# Designing a minibinder for a DUF4476 domain-containing protein

Target, a DUF4476 domain-containing protein from Prevotellaceae: MKKLFIILALVCMSVLSTSAQEIYDEVRRIEKEAKAFANDTKNNLEARKIATFKYDAIYYLIDKASQEPLFSEYELGVQTNAMIEFVNLFVSKLSTLKKNKDKDMLKAVFRTATINNSLFNDVDKEVIYSYVDNENFITQFSLDTDWPKALAEVQSK

Starting binder: SERREARFETMKFLLRLMIQMMKELSEDEDGEEEVEILRSLFDQMFRSFKFLFGDEVSEEEIEEIFS

A model of the two together, with the target as the first chain:
Amino acid sequence: MKKLFIILALVCMSVLSTSAQEIYDEVRRIEKEAKAFANDTKNNLEARKIATFKYDAIYYLIDKASQEPLFSEYELGVQTNAMIEFVNLFVSKLSTLKKNKDKDMLKAVFRTATINNSLFNDVDKEVIYSYVDNENFITQFSLDTDWPKALAEVQSK
Amino acid sequence: SERREARFETMKFLLRLMIQMMKELSEDEDGEEEVEILRSLFDQMFRSFKFLFGDEVSEEEIEEIFS
């Protein structure tokens, strides 16, 4: 019993260690794809801007995660997936609206969800609100966002 | 790829073994610490498994893990 438990625990820890690297590599691959998409002038300009936001959001996550000893590669993956889902949901809903008033309301709801749900409690407003204050991007979202919580907030409405 | 499939099967197998061992240890009053350790490892591995393979995991495969 005790010997079997120790063996299983050691094997699981080993697999988790290699899985953490695989998760990190996948997040880096997604970051690289977003950057490549944003830099490809054959792609639609608005789609390129959305990809620019996704790249910068992932870059911010990785940079801050490296400074947080308890922030795992698993959490990095969860946040990355939720950010993509949040942005894709926003773009999808926005594309169905015709009136500017309705579009402005949707933008405000999603933007507010990102501001209300800070992940790192970062105080560098110049960095984390760089897209919030940028009218050239439809993705006017905080970079310091707990994306699963922001996603849950906008899906409950 | 063969490497990805092997990781999928390995993680699924270990998740099942952890559930099995937690069940066996729960029948023993002295197994509380081991159950908590396995629960923590299970939670981490299951979340990693869903991140890496979430689109490929059927409901049947999830049920197998918990059987």
């Amino acid at each position: 019993m005790k010997k079997l438990f120790i063996i299983l625990a050691l094997v699981c820890m080993s697999v988790l260690s290699t899985s953490a690297q695989e998760i990190y590599d996948e997040v880096r691959r997604i970051e690289k794809e977003a950057k490549a998409f944003a830099n490809d002038t054959k792609n639609n300009l608005e789609a390129r801007k959305i990809a620019t936001f996704k790249y910068d959001a992932i870059y911010y996550l990785i940079d801050k995660a490296s400074q947080e000893p308890l922030f795992s590669e698993y959490e990095l993956g969860v946040q990355t997936n939720a950010m993509i889902e949040f942005v894709n949901l926003f773009v999808s809903k926005l594309s169905t609206l015709k009136k500017n008033k309705d579009k402005d309301m949707l933008k405000a709801v999603f933007r507010t969800a990102t501001i209300n749900n800070s992940l790192f409690n970062d105080v560098d407003k110049e960095v984390i609100y760089s897209y919030v204050d940028n009218e050239n991007f439809i993705t006017q979202f905080s970079l310091d966002t707990d994306w699963p919580k922001a996603l849950a907030e906008v899906q409950s409405k | 790829s063969e490497r990805r499939e092997a990781r999928f099967e390995t993680m699924k197998f270990l998740l099942r073994l952890m559930i099995q061992m937690m069940k066996e240890l729960s029948e023993d009053e002295d197994g509380e610490e081991e159950v908590e350790i396995l629960r923590s490892l299970f939670d981490q591995m299951f979340r990693s498994f869903k991140f890496l393979f979430g689109d490929e995991v059927s409901e049947e495969e999830i049920e197998e893990i918990f059987s």

Every structure and binding outcome here comes from computation, not from experiment.

## The central face and its edges

If only gains in binding are worth keeping, does the binder with L14M, L17P, L38I and L41F qualify?

Prediction: No; binding falls sharply, and no reliable complex emerges. The original leucines cover target F5, L8, A9, V11, C12 and V15. Proline probably disrupts the binder's first helix, though any of the changes could contribute.

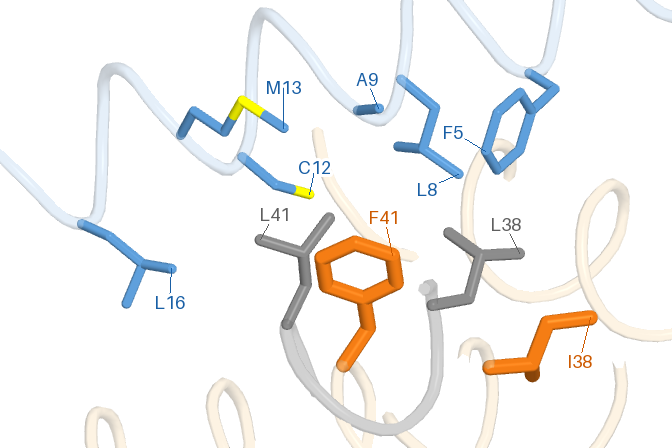
L41F and L38I overlaid on the earlier pose near target F5, A9 and C12, with old side chains gray, new ones orange and target residues blue. These views use one predicted model apiece and draw its polar contacts as dashes; some don't hold up in repeat predictions, and the text doesn't count them.

Do L17E, L38I and S48F tighten or loosen the modelled complex?

Prediction: Neither, so the starting binder stays. E17 still meets target L8, and I38 still meets target F5. In the second helix, F48 rests against target L16, S19, I23 and Y74, which serine only grazes. Placing a charge beside the target's leucine may cancel that gain.

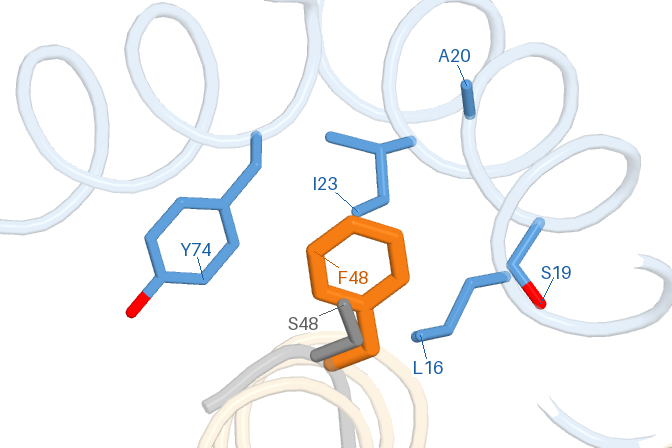
S48F beside target L16, S19, I23 and Y74.

Is the variant with M18Q and L52Y a stronger or weaker binder than the best design so far?

Prediction: Much weaker, with no dependable pose. Binder M18 originally lies against target L8 and C12, and binder L52 against target E22 and I23. Added polarity at the first site or bulk at the second could be responsible.

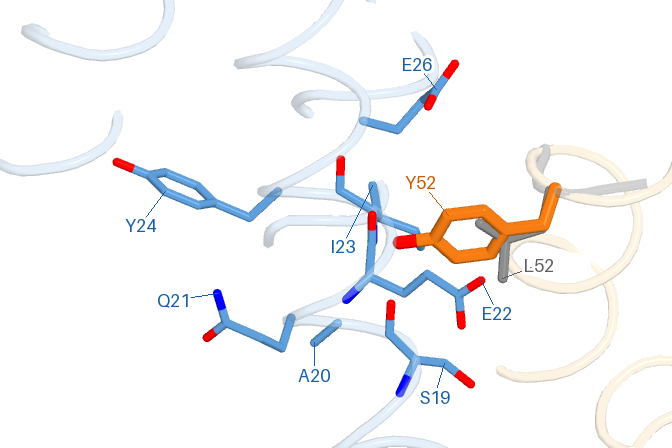
L52Y overlaid on the earlier pose near target E22 and I23.

How do R7S, M18Q and Q20K change binding?

Prediction: They leave it about as is, and are not kept. In the first helix, serine gives up arginine's hydrogen bonds to target T18 and S19 and its salt bridge to target E22, at surprisingly little net cost. Q18 still meets target L8 and C12, while position 20 has no lasting contact. This tolerance of M18Q makes L52Y the likelier problem in the previous design.

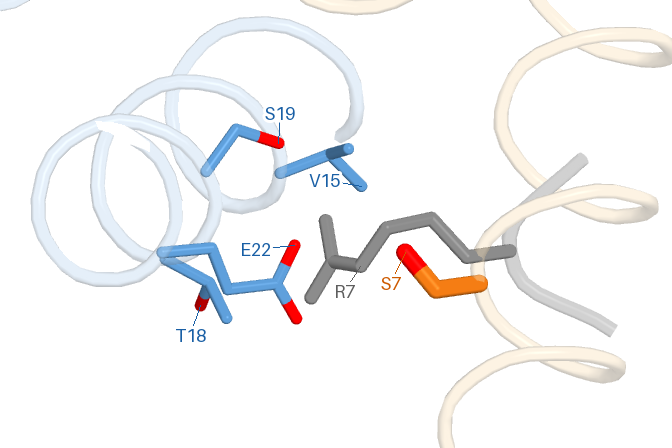
R7S beside target T18, S19 and E22.

How is binding affected by R7F, R47V and L52E?

Prediction: Negatively. F7 trades arginine's polar bonds for contact with target V15 and S19, and the short V47 nearly loses target Y74. E52 replaces a nonpolar contact with a negative charge close to target E22, where repulsion is likely. A new hydrogen bond from binder S48 to target S19 does not make up the difference.

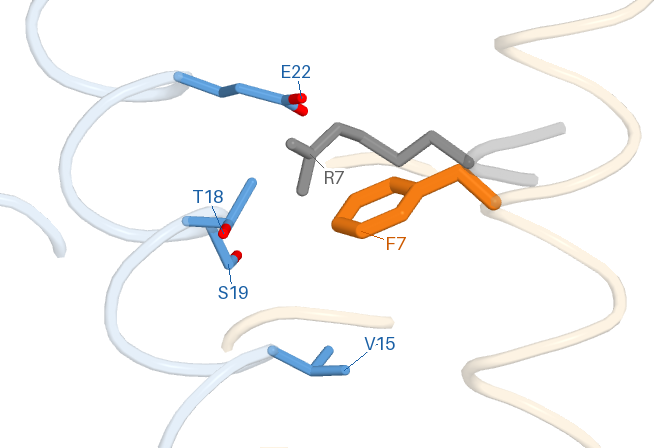
R7F beside target V15, S19 and E22.

## Along the target's N-terminal helix

Do L14Q, M21F and L41I qualify as an improvement?

Prediction: No; binding drops steeply and the binder's placement becomes uncertain. Binder L14 normally covers target V11, C12 and V15, binder M21 covers target L4, F5 and L8, and binder L41 meets target A9. A polar amide, a rigid ring and a branch near the backbone could each upset this largely nonpolar fit.

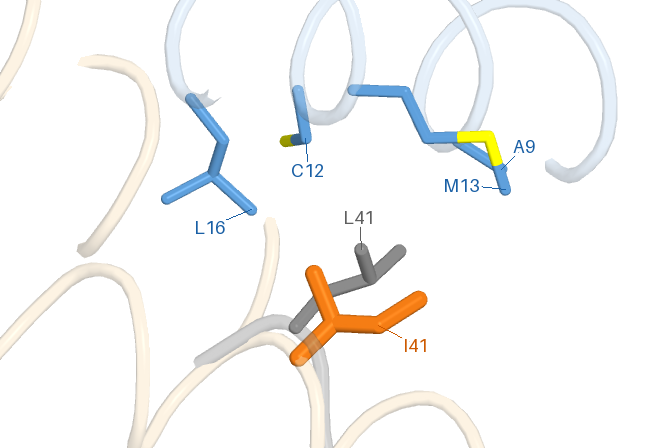
L41I overlaid on the earlier pose near target A9 and C12.

Is the modelled complex tighter or looser with M11E, L38R and M45L?

Prediction: Far looser, with no trustworthy arrangement. The changes put charges at binder position 11, on the fringe of target V15 and S19, and at position 38, against target F5. They also shorten the side chain reaching target C12, V15 and L16. The charges plausibly suit this greasy surface poorly.

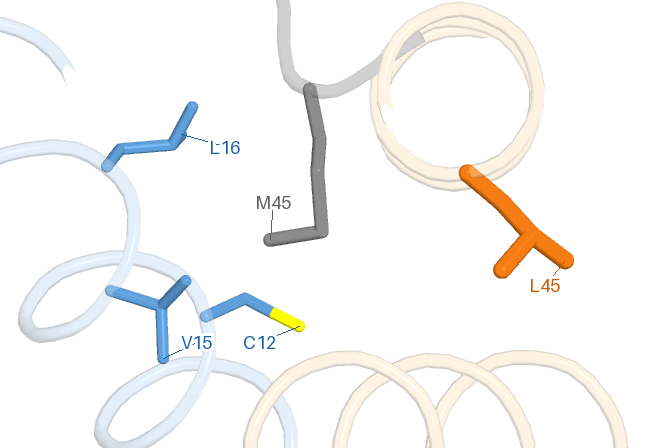
M45L overlaid on the earlier pose near target C12, V15 and L16.

Do M18L and S48V make a stronger or weaker binder?

Prediction: Stronger, and both are carried forward. L18 keeps methionine's contacts with target L8 and C12. V48 settles against target I23 and Y74, which serine hardly reaches, and binder L41 gains target C12. A snugger nonpolar fit is a reasonable explanation, though neither change is tested alone.

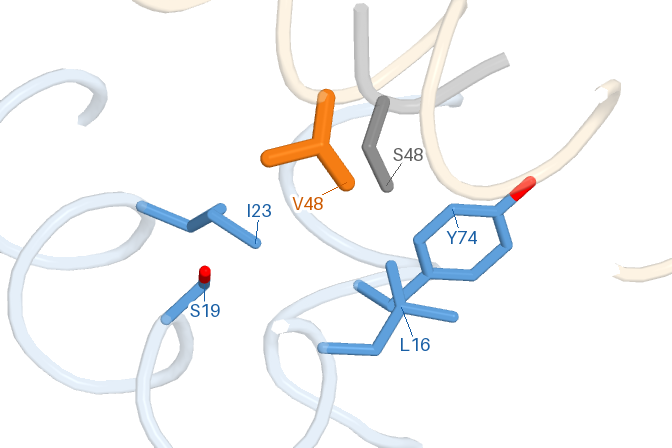
S48V beside target I23 and Y74.

## The patch around target I23 and Y74, and the flanking contacts

What do E24K, E34H, L38F and F51Q do to binding?

Prediction: They erode it severely. Binder F51, in the second helix, spans target I23, E26, V27, I30, G77 and N81. Glutamine exchanges that broad contact for a hydrogen bond to the target G77 backbone and contact with target V78. K24 slips from target M1 and H34 leaves target F5, although F38 adds target L8. Binder L14, L25 and V48 also lose contacts, suggesting a wider disturbance.

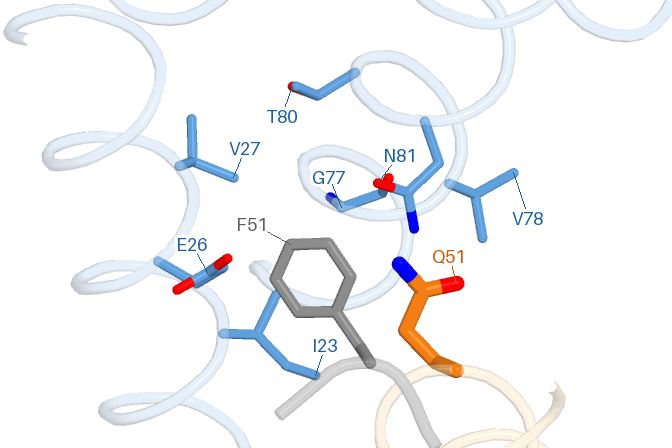
F51Q among target I23, E26, G77 and V78.

How does binding respond to L17I, M21F and F51K?

Prediction: Very negatively. I17 retains target L8, but F21 loses target M1 and F5 while keeping L4 and L8. K51 leaves the phenylalanine's site for target Y74 and V78 and forms a salt bridge with target E75. Binder E24, V48 and L52 each lose contact too. The new ion pair appears a poor exchange for so much packing.

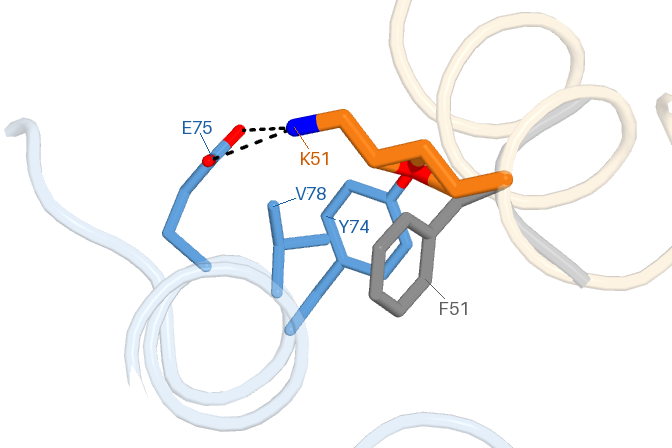
F51K near target Y74, E75 and V78, with the old binder overlaid on the new pose.

Would K12L, L25M, V48A and D55N make the cut if better binding is required?

Prediction: They would not; binding goes down. Binder positions 12 and 55 stay clear of the target, and M25 adds target F5 to its contact with M1. Alanine, however, scarcely reaches target I23 and Y74, and binder F51 loses target I30. Thinner packing here may outweigh gains elsewhere, including a salt bridge from binder E34 to target K2.

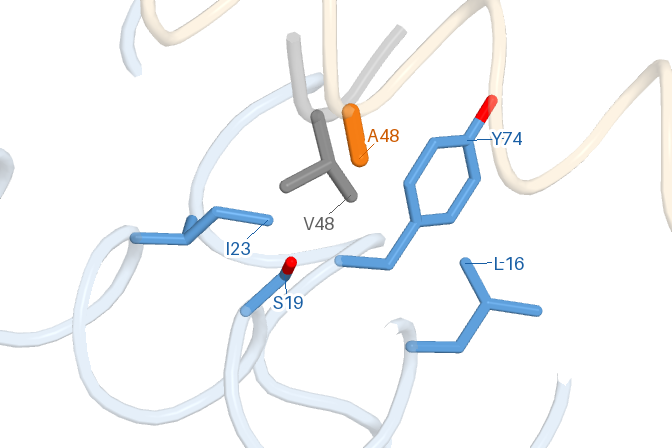
V48A beside target I23 and Y74.

Do R7V, E34V, L41Y and F51Q tighten or loosen the complex in the model?

Prediction: They loosen it greatly, leaving no credible pose. Together they remove the polar bonds to target T18, S19 and E22, shorten a side chain on target F5, put a large ring by target A9 and C12, and take away the ring near target I23. The individual costs cannot be separated.

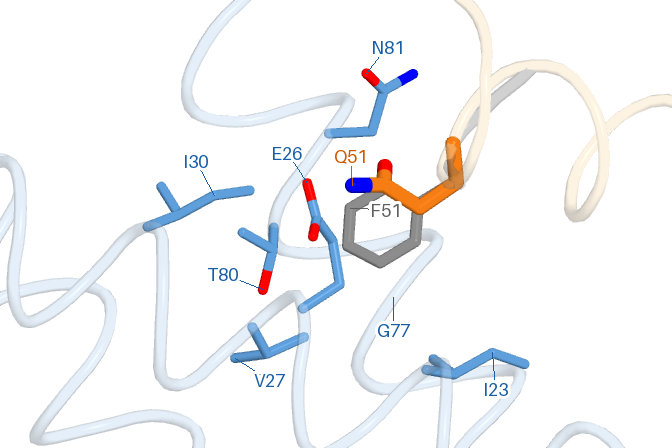
F51Q overlaid on the earlier pose near target I23, V27 and I30.

Is the design with R7K, I37R and R47F stronger or weaker than the best design so far?

Prediction: Much stronger, and all three are carried forward. K7 loses the hydrogen bond to target T18 but keeps the one to S19 and the salt bridge to E22. R37 still lies against target F5, and binder M11 gains target V15. F47 gives up a hydrogen bond to target Y74 but spreads across Y74, G77, V78 and N81. That wider coverage is a plausible source of the gain, though it is not isolated.

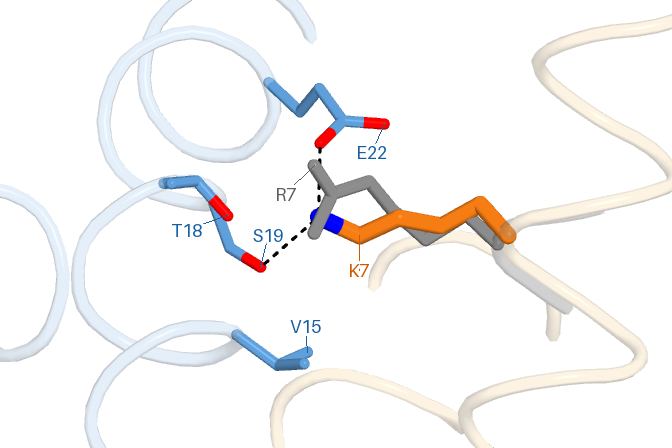
R7K beside target T18, S19 and E22.

In brief, how do L17I, E24V and F51W alter binding?

Prediction: They erode it heavily. I17 keeps target L8, while V24 only brushes target M1, which glutamate rests against. W51 retains target I23, E26, I30 and N81 but loses V27 and G77. Despite being larger, tryptophan seems to fit this site less completely than phenylalanine.

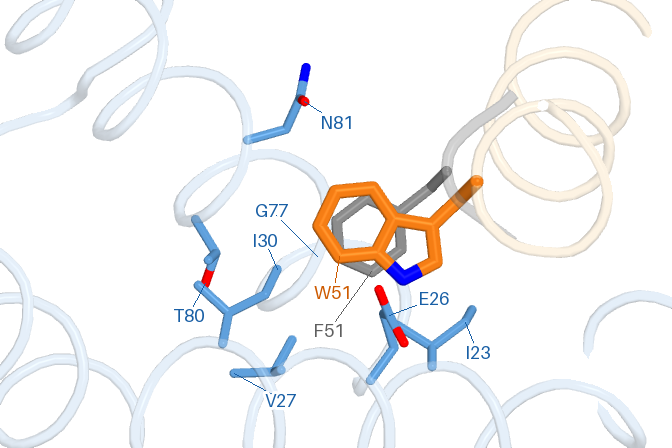
F51W among target I23, V27, I30 and G77.

What effect do F51K and L52N have on binding?

Prediction: A strongly negative one, with no well-defined complex. These neighboring binder residues both normally contact target I23, with L52 also lying along target E22. Making one charged and the other polar probably strips this end of the interface of its nonpolar anchor.

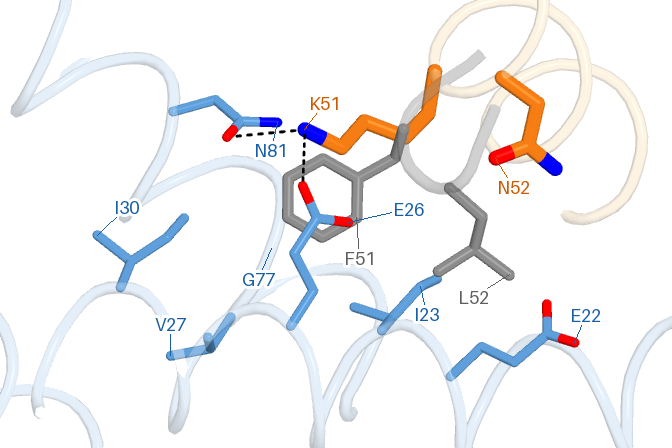
F51K and L52N near target E22, I23 and E26.

## From the target's N-terminus to the central face

If only tighter binders go forward, does the design with K23R, E24V, G31F and R37I qualify?

Prediction: It does; binding goes up, and all four are kept. I37 restores the starting residue against target F5. R23 has no persistent target contact, V24 and the loop residue F31 only skim target M1, and binder M11 loses most of its contact with target V15. The contacts do not explain the gain. Since E24V is tolerated here, F51W becomes a likelier cause of the loss in the earlier design containing both.

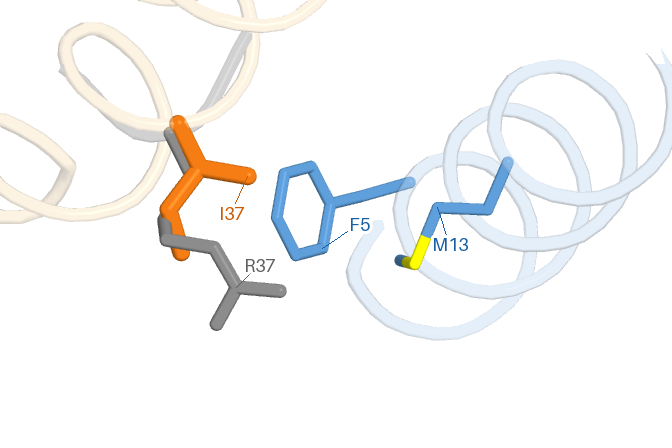
R37I beside target F5 and M13.

Do M11S, L18A and Q44T leave the modelled complex tighter or looser?

Prediction: Looser. Binder position 11 remains marginal to target V15, and T44 preserves contact with target L16 and Y74. A18 loses target C12 and hardly reaches L8, while binder M45 loses target V15. Alanine likely leaves the center underfilled, and a new hydrogen bond from binder K7 to target T18 does not compensate.

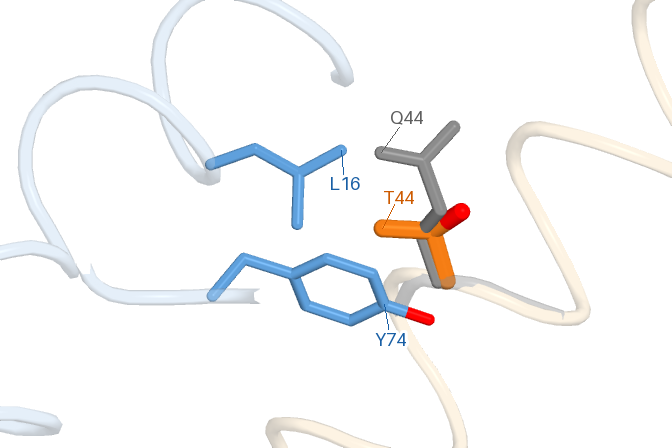
Q44T beside target L16 and Y74.

Do L18K and F51Y give a stronger or weaker binder than the best design so far?

Prediction: Far weaker, and no pose can be trusted. Lysine brings a charge to the position facing target L8 and C12, and tyrosine adds a hydroxyl to the ring near target I23, V27 and I30. Either group could be costly to bury.

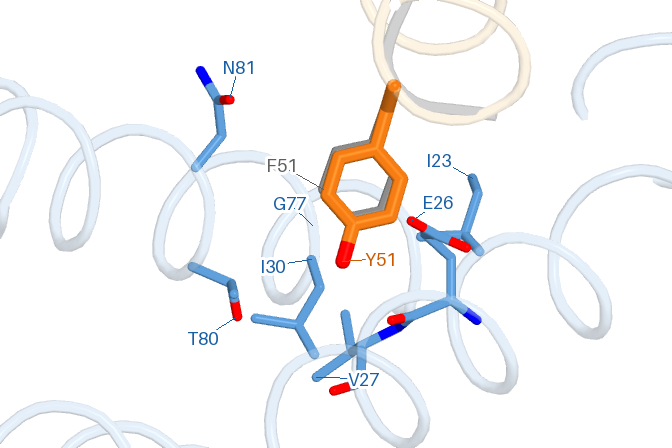
F51Y overlaid on the earlier pose near target I23, V27 and I30.

## The whole interface

The best design overall carries R7K, M18L, K23R, E24V, G31F, R47F and S48V. It has a confidently modelled interface and is predicted to bind far better than the starting binder.

Final binder: SERREAKFETMKFLLRLLIQMMRVLSEDEDFEEEVEILRSLFDQMFFVFKFLFGDEVSEEEIEEIFS

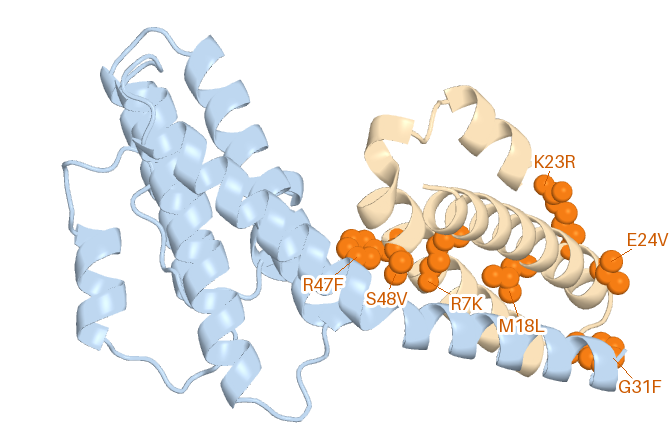
The final complex, with the target pale blue, the binder pale orange and side chains that differ from the start shown as orange spheres.

What does this target want from a binder?

The predictions favor a continuous nonpolar face along the target's N-terminal helix, supplied by binder L14, L17, L18, M21 and L25 from one helix and I37, L38, L41 and M45 from the other. Position 18 seems to need enough length to reach target L8 and C12: leucine, methionine and even glutamine manage it, while designs with alanine or lysine fare worse.

At the patch around target I23 and Y74, they favor phenylalanines at binder positions 47 and 51, a compact valine at 48 and leucine at 52. Every design replacing F51, even with another aromatic residue, is predicted to bind far worse, and every design replacing L52 also loses ground, though always alongside other changes.

At the edges, the favored design pairs binder K7 with target E22 and binder E34 with target K2, although the salt bridge from position 7 appears dispensable. The predictions argue against proline within a helix, charges in the center of the nonpolar face, an acidic residue beside target E22, and trading broad packing for a lone polar bond.